# Minibinder design against the mitochondrial 10 kDa heat shock protein

The target is the mitochondrial 10 kDa heat shock protein: MAGKAFRKFLPLFDRVLVERCAAETVTKGGIMIPEKSQGKVLQATVVAVGSGARGKNGEIQPVSVKVGEKVLLPEYGGTKIVLEDKDYYLFRDGDILGKYVD

Starting minibinder: SDETLREMIEYFLIIVRNEPPEIYRRARRILEGILRDIERLSDREVERRIEEVLRVLEGHEDVRDLLREDFEEFMRQQRQ

The predicted pose of the binder on its target:
């Protein structure tokens, strides 16, 4: 299976780079939702992961998610990174609330 | 090592690039200075320069906290 590794930016340590899923831009009546009124999308896809951080036993603990997985983000936090005019977000692995499994 | 430090500083440069232009310019100057002097800076001198970057980022908590936390992990991983 070909990897989907992101090649523009590699997070360090226990950081995870994600891309938020698309937001709803139109109401049920067909009216455009202004960008300021759109809610923050908390579902995201993992695009890159760091190698992990040192754990209690002194060894590197890998992150808990993998490239391509869908995750639920906390409402707050995260750091926006713009790469080639596209928005991505950095989160600490431990702050990601969960992942969706098939 | 100097290679690992260089990688971290280049990573920080990417992260701070999205800050307002004045903040980015000030942070970039310090970070690029670390890269220029990397072979002769002690760990303590690097720490002082990183603290200076954190002061530039005062009020920009997401980015400041990210840099602080990752620098602290970098220092932890330098142990043998």
């Amino acid at each position: 299976m070909a990897g989907k590794a992101f090649r523009k930016f590699l997070p360090l340590f226990d950081r995870v780079l994600v891309e938020r899923c698309a937001a709803e831009t139109v109401t049920k009546g067909g009216i455009m939702i202004p960008e300021k009124s759109q809610g923050k999308v908390l579902q995201a896809t993992v695009v890159a992961v760091g190698s992990g951080a040192r754990g209690k036993n002194g060894e590197i603990q890998p992150v808990s998610v993998k490239v391509g997985e869908k995750v639920l983000l906390p409402e707050y936090g995260g750091t926006k990174i713009v790469l080639e005019d596209k928005d991505y977000y950095l989160f600490r692995d431990g702050d990601i609330l969960g992942k969706y499994v098939d | 090592s100097d290679e690992t430090l260089r990688e971290m500083i280049e990573y920080f440069l990417i992260i701070v690039r999205n800050e307002p232009p004045e903040i980015y310019r000030r942070a970039r100057r310090i970070l690029e200075g670390i890269l220029r002097d990397i072979e002769r800076l002690s760990d303590r001198e690097v720490e002082r320069r990183i603290e200076e970057v954190l002061r530039v980022l005062e009020g920009h908590e997401d980015v400041r906290d990210l840099l602080r936390e990752d620098f602290e992990e970098f220092m932890r991983q330098q142990r043998q």

All structures and binding effects described here are computed, not measured.

## Helix 4, facing target Arg15 and Thr79

Round 1 makes Leu66Glu+Glu69Leu in the binder, and the variant ranks far worse than the start. Originally, Leu66 rests against target Thr79, while Glu69 forms salt bridges with target Arg15 and Arg92. The variant cannot be placed reliably, so its contacts are unknown. The swap preserves net charge, which suggests that it matters where the acid and the hydrophobic group sit. The starting design remains the incumbent, the best so far and the basis for the next round.

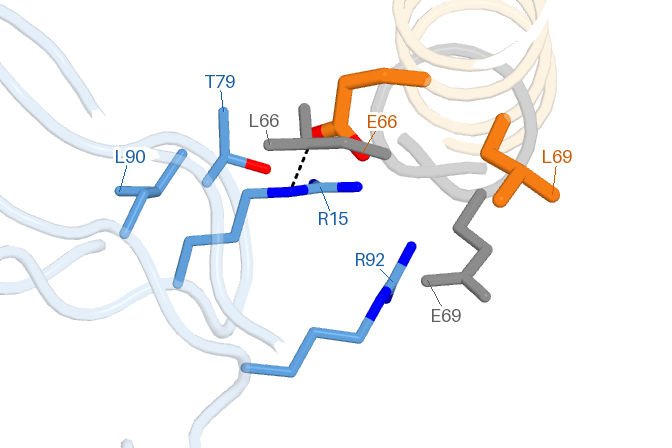
Leu66Glu+Glu69Leu with target Arg15, Thr79, Leu90 and Arg92, showing old side chains in gray, new ones in orange and target residues in blue. Only one of the repeated predictions is pictured each time, with dashes for its possible hydrogen bonds; the text counts only contacts that most of the models share.

In round 2, Asp65His+Leu66Lys is computed to be strongly unfavorable. Binder Asp65 only grazes target Arg15, whereas Leu66 supplies the packing against target Thr79. No dependable complex emerges. With both an acid and a base now tried at position 66, a need for nonpolar packing there is plausible, though neither replacement is made alone.

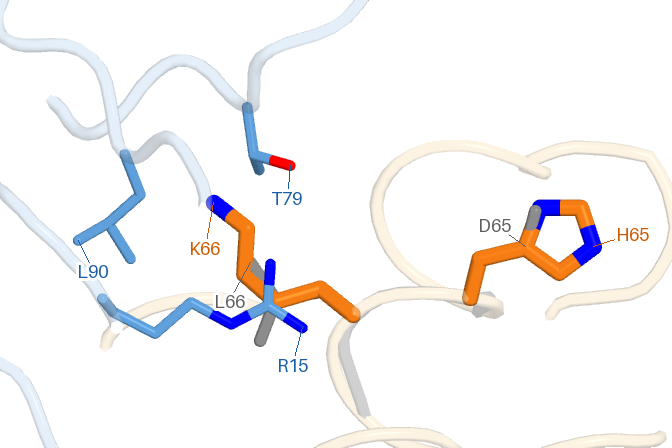
Asp65His+Leu66Lys overlaid on the earlier pose, with target Arg15, Thr79 and Leu90.

Round 3 brings Val63Ala+Glu73His, predicted to bind much more weakly. In the incumbent, Val63 just brushes target Thr79. Glu73 lies against target Phe13 and Ala53 and hydrogen-bonds to the backbone of target Arg54. Histidine may be unable to reproduce that fit, but the variant's position is too uncertain to tell.

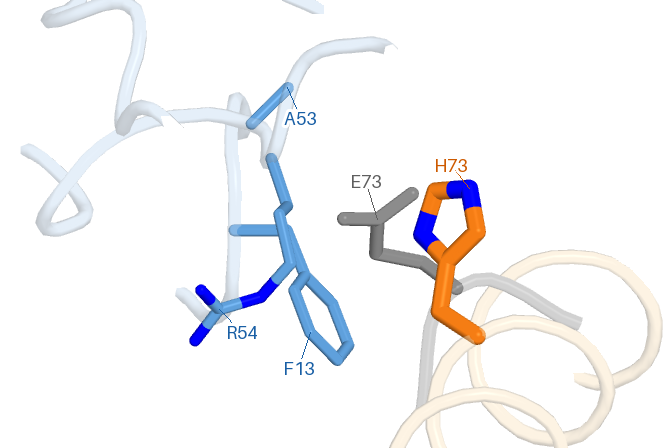
Glu73His with target Phe13, Ala53 and Arg54.

## Helices 1 and 4, around target Phe9 and residues 78 to 82

Asn18Tyr+Asp62Lys, in round 4, ranks worse. On binder helix 1, Asn18 hydrogen-bonds to the backbone of target Lys80 and touches target Val82. Tyrosine keeps the Val82 contact but loses the hydrogen bond. On helix 4, Lys62 skims target Gly78 and Thr79 just as the aspartate does. The lost backbone bond is a likely cost, and a new contact between binder Tyr11 and target Leu90 does not make up the difference.

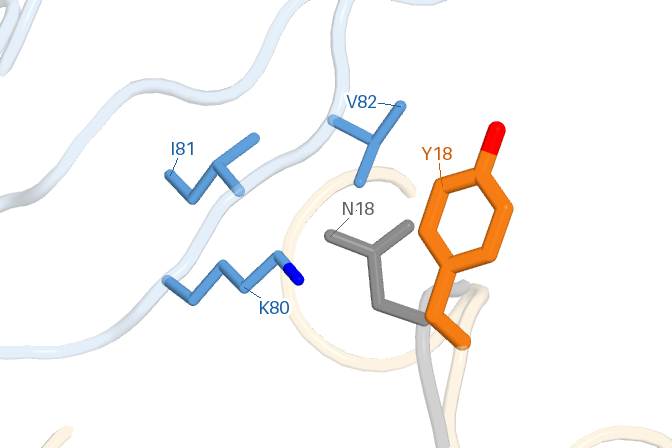
Asn18Tyr with target Lys80, Ile81 and Val82.

With Ile14Trp+Glu73Leu in round 5, the design is much less likely to bind, by the model. The incumbent's Ile14 sits against target Phe9, where tryptophan may be too bulky. Leucine at 73 has no side-chain group to bond with the backbone of target Arg54. Either could be responsible, and there is no trustworthy arrangement to inspect.

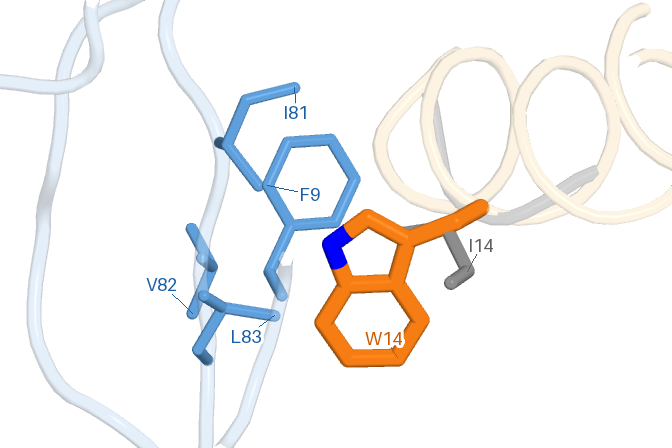
Ile14Trp overlaid on the earlier pose, with target Phe9, Ile81, Val82 and Leu83.

Round 6 combines Asn18His+Asp62Thr+Glu69Ala and ranks far worse, with no clear binding mode. Alanine cannot make the salt bridges from binder Glu69 to target Arg15 and Arg92, and histidine may disturb the bond from Asn18 to the target's Lys80 backbone. Binder Asp62 has only a marginal contact to lose, so it seems the least likely cause.

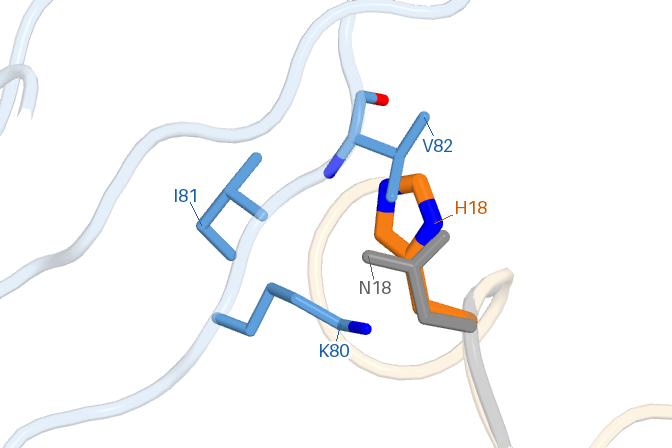
Asn18His overlaid on the earlier pose, with target Lys80, Ile81 and Val82.

Round 7, Ile14Met+Val63Arg+Glu69Arg, is computed to be highly unfavorable. Arginine at 69 puts a positive charge where glutamate pairs with target Arg15 and Arg92, so repulsion is a reasonable inference. The other replacements bring a flexible chain beside target Phe9 and a large charged one near target Thr79. Their roles stay unresolved because the variant docks ambiguously.

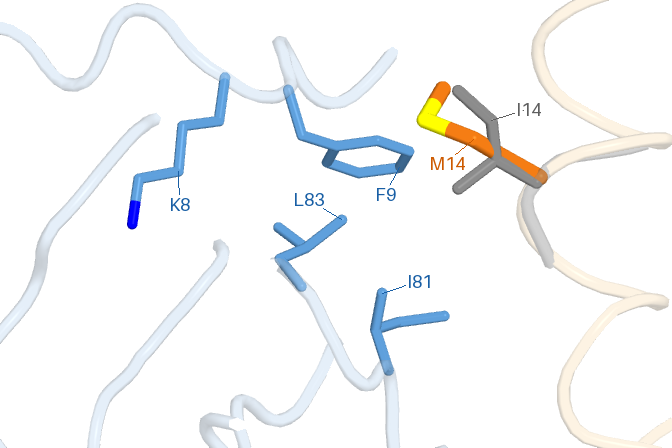
Ile14Met overlaid on the earlier pose, with target Lys8, Phe9, Ile81 and Leu83.

For round 8, Ile15Val+Asp62Pro+Leu66Asp, the prediction is much weaker binding and no settled placement. Valine shortens the binder side chain that meets target Ile81, and aspartate puts charge where Leu66 packs against target Thr79. Proline, lacking a backbone amide hydrogen, might also disturb helix 4.

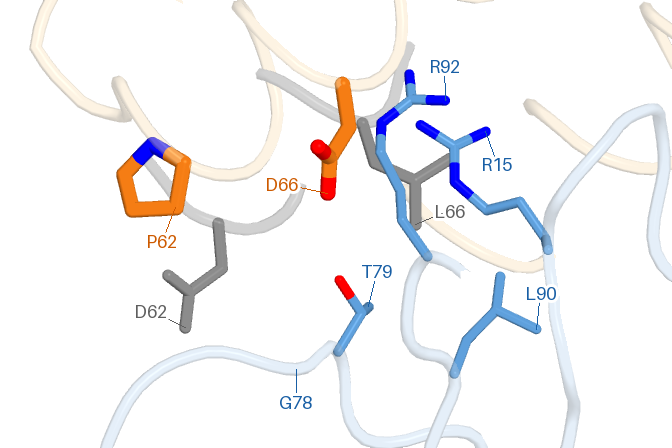
Leu66Asp+Asp62Pro with target Arg15, Gly78, Thr79, Leu90 and Arg92.

Round 9 makes Glu7Ile+Asp62Asn+Asp65Arg, which ranks better and becomes the incumbent. On helix 1, Glu7 has no stable partner, but Ile7 reaches target Leu12. Asn62 turns a glancing contact into a hydrogen bond with the backbone of target Gly78. Arg65 gives up the aspartate's faint touch on target Arg15, and binder Tyr11 picks up target Leu90. The added hydrophobic packing and backbone bond are plausible sources of the gain, although no replacement can be credited separately.

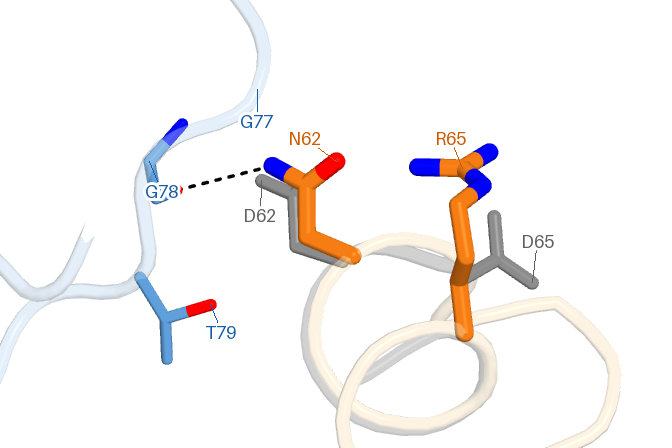
Asp62Asn+Asp65Arg with target Gly77, Gly78 and Thr79.

## The target's Phe13 patch and backbone groups

In round 10, Arg17Asn+Asp70Glu+Gln80Ala is predicted to bind far more weakly than the new incumbent. Binder Arg17, on helix 1, hydrogen-bonds to the backbone of target Val82, which asparagine may not reach. Binder Asp70 nestles against target Phe13 and Arg15 and forms a salt bridge with the latter, close to the like charge of target Asp14. A longer acid may fit that spot poorly. The binder's terminal Gln80 hardly meets target Arg54. The variant's own contacts cannot be assigned.

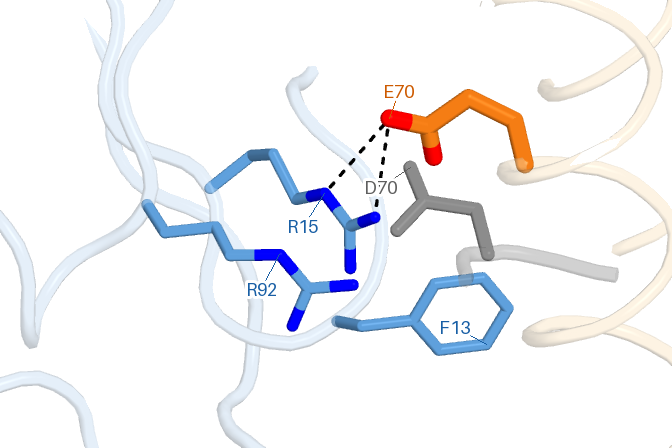
Asp70Glu with target Phe13, Arg15 and Arg92.

Ile14Phe+Arg17Gln+Asn62Ile leaves the round 11 design much less likely to bind, by the model. Isoleucine cannot make the side-chain hydrogen bond to target Gly78, and glutamine may lose the one to target Val82. Phenylalanine adds bulk beside target Phe9. With the complex poorly defined, all of these remain possible causes.

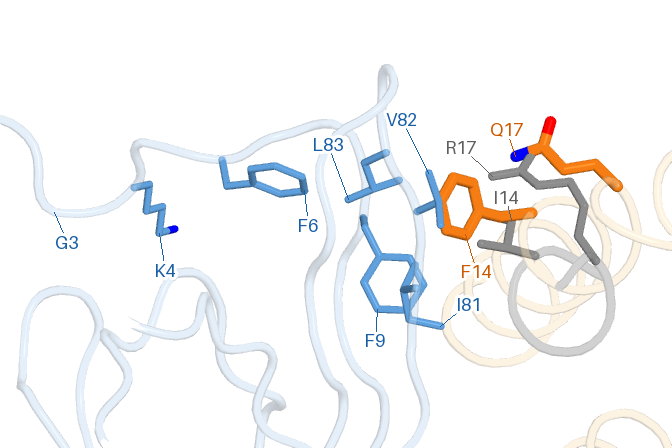
Ile14Phe+Arg17Gln with target residues including Phe6, Phe9, Ile81 and Val82.

Round 12 tries Asn18Glu+Glu69Arg+Gln77Tyr, and the result ranks far worse, lacking a convincing fit. The charge reversal facing target Arg15 and Arg92 is again a suspect. Glutamate at 18 also removes an amide that bonds to the target's Lys80 backbone, while tyrosine might crowd target Phe13 and Ile60, where Gln77 of helix 4 lies.

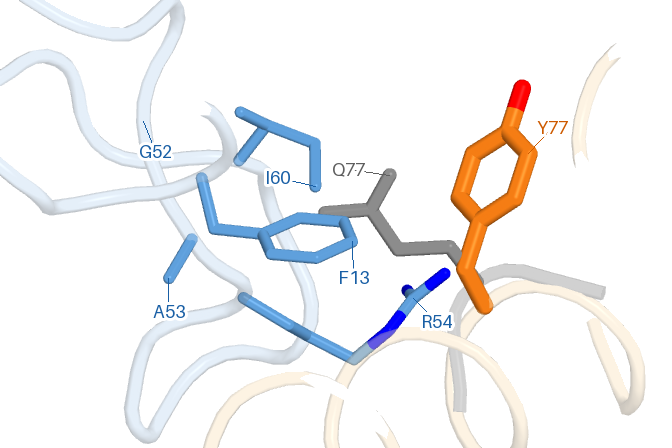
Gln77Tyr overlaid on the earlier pose, with target Phe13, Ala53, Arg54 and Ile60.

## The rim of the interface and beyond

His60Arg+Gln78Glu, in round 13, is computed to be favorable and is carried forward. Binder position 60 is in a loop and 78 is in helix 4, and neither holds a lasting target contact before or after. Nearby, binder Gln80 now settles against target Arg54. The effect may be indirect, since the replaced residues' own contacts do not explain it.

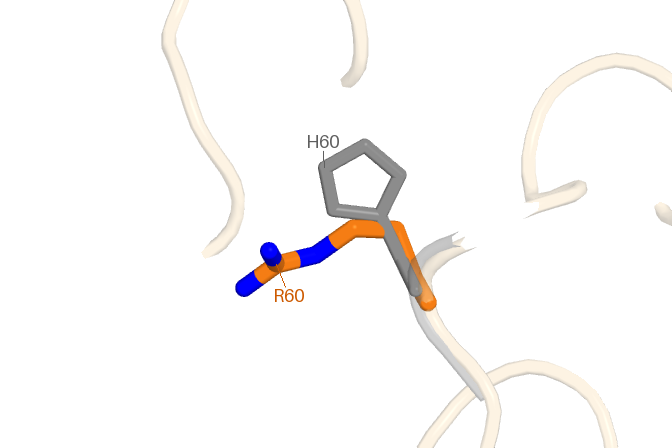
His60Arg, with no target residue close enough to draw.

Round 14 adds Thr4Ala+Val53Ile+Val56Ile, is predicted to bind more tightly, and gives the next incumbent. Binder position 4 in helix 1 and positions 53 and 56 in helix 3 make no consistent target contact in either form. Alanine and isoleucine generally suit helices better than threonine and valine, respectively, so a steadier fold is possible. The contacts offer no explanation.

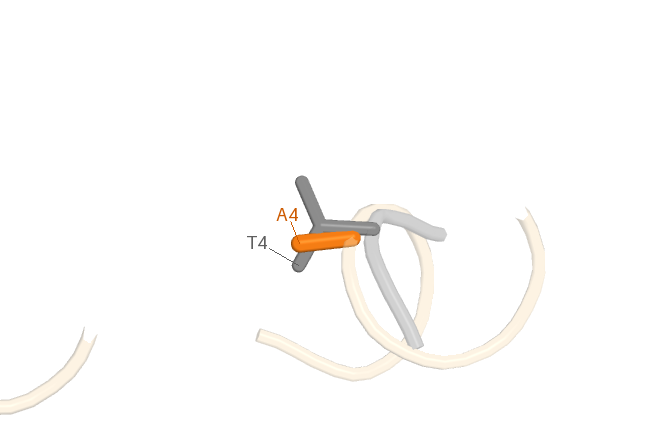
Thr4Ala, with no target residue near enough to be shown.

## Around target Arg15 and the loop before it

In round 15, Glu69Val+Glu73Asp ranks far worse than the incumbent, and its bound geometry is uncertain. Valine removes the acid that pairs with target Arg15 and Arg92 and also lies along Arg92. Aspartate keeps the charge at 73 but may be too short to cover target Phe13 and Ala53 while reaching the Arg54 backbone. The loss of Glu69 could also suffice alone.

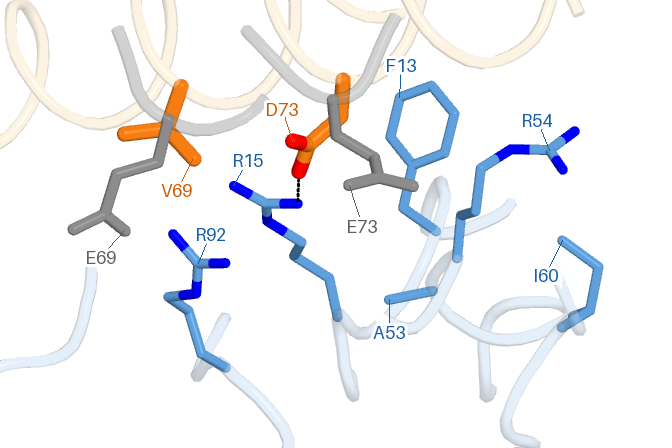
Glu69Val+Glu73Asp with target Phe13, Arg15, Ala53, Arg54 and Arg92.

Round 16, Ile7Leu+Tyr11Leu+Glu73Met, is computed to be very unfavorable and yields no reliable complex. The incumbent's Tyr11 spreads across target Phe9, Pro11, Leu12 and Leu90, a surface leucine probably covers less well. Methionine lacks the carboxylate that bonds to the target's Arg54 backbone. Leucine at 7, beside target Leu12, is chemically the mildest change, but its effect is not isolated.

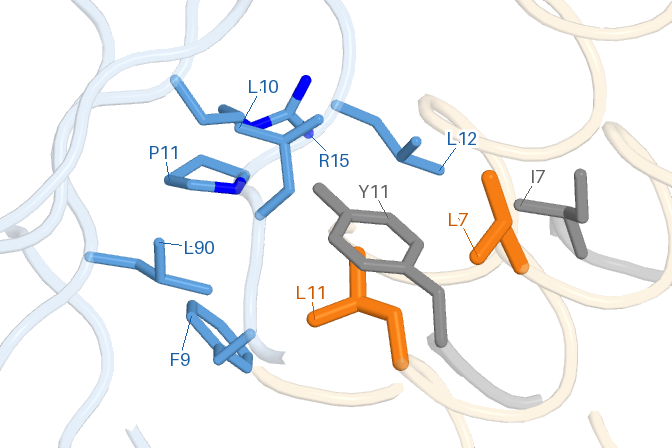
Ile7Leu+Tyr11Leu with target Phe9, Pro11, Leu12 and Leu90.

## The whole interface

The best design is the incumbent from round 14, which ranks far better than the start and has a confidently predicted interface. It carries Glu7Ile+Asp62Asn+Asp65Arg, His60Arg+Gln78Glu and Thr4Ala+Val53Ile+Val56Ile.

Final sequence: SDEALRIMIEYFLIIVRNEPPEIYRRARRILEGILRDIERLSDREVERRIEEILRILEGRENVRRLLREDFEEFMRQERQ

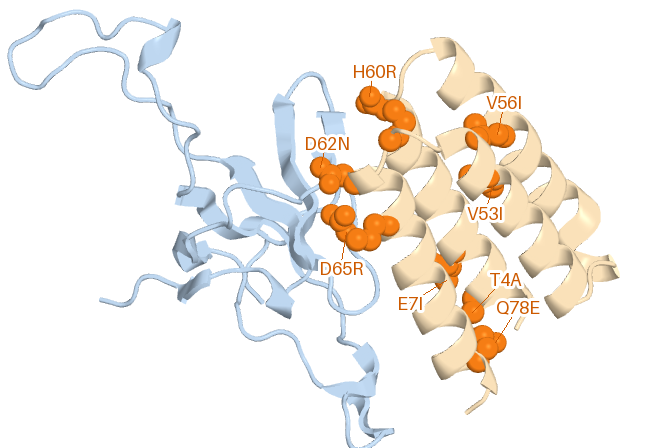
The final complex, with the target in pale blue, the binder in pale orange and side chains changed from the start as orange spheres.

On binder helix 1, the predictions favor a largely hydrophobic face. Ile7 and Met8 meet target Leu12, Ile14 meets target Phe9, and Ile15 meets target Phe9, Ile81 and Leu90. The Tyr11 ring spans the target's loop and Leu90, and a small amide, Asn18, lies beside target Val82.

On helix 4, they favor an amide at 62 for the target's Gly78 backbone and leucine at 66 against target Thr79 and Leu90. Acids follow: Glu69 for target Arg15 and Arg92, Asp70 for target Arg15, and Glu73 for the target's Arg54 backbone. Binder Asp70, Glu73, Phe74 and Gln77 together pack around target Phe13.

Because the replacements come in groups, each preference is an inference. The predictions leave room for changes at the rim and away from the target. They argue against charge at binder position 66, losing the glutamates at 69 and 73, bulky rings at 14, a smaller side chain at 11, and giving up hydrogen bonds to the target's backbone.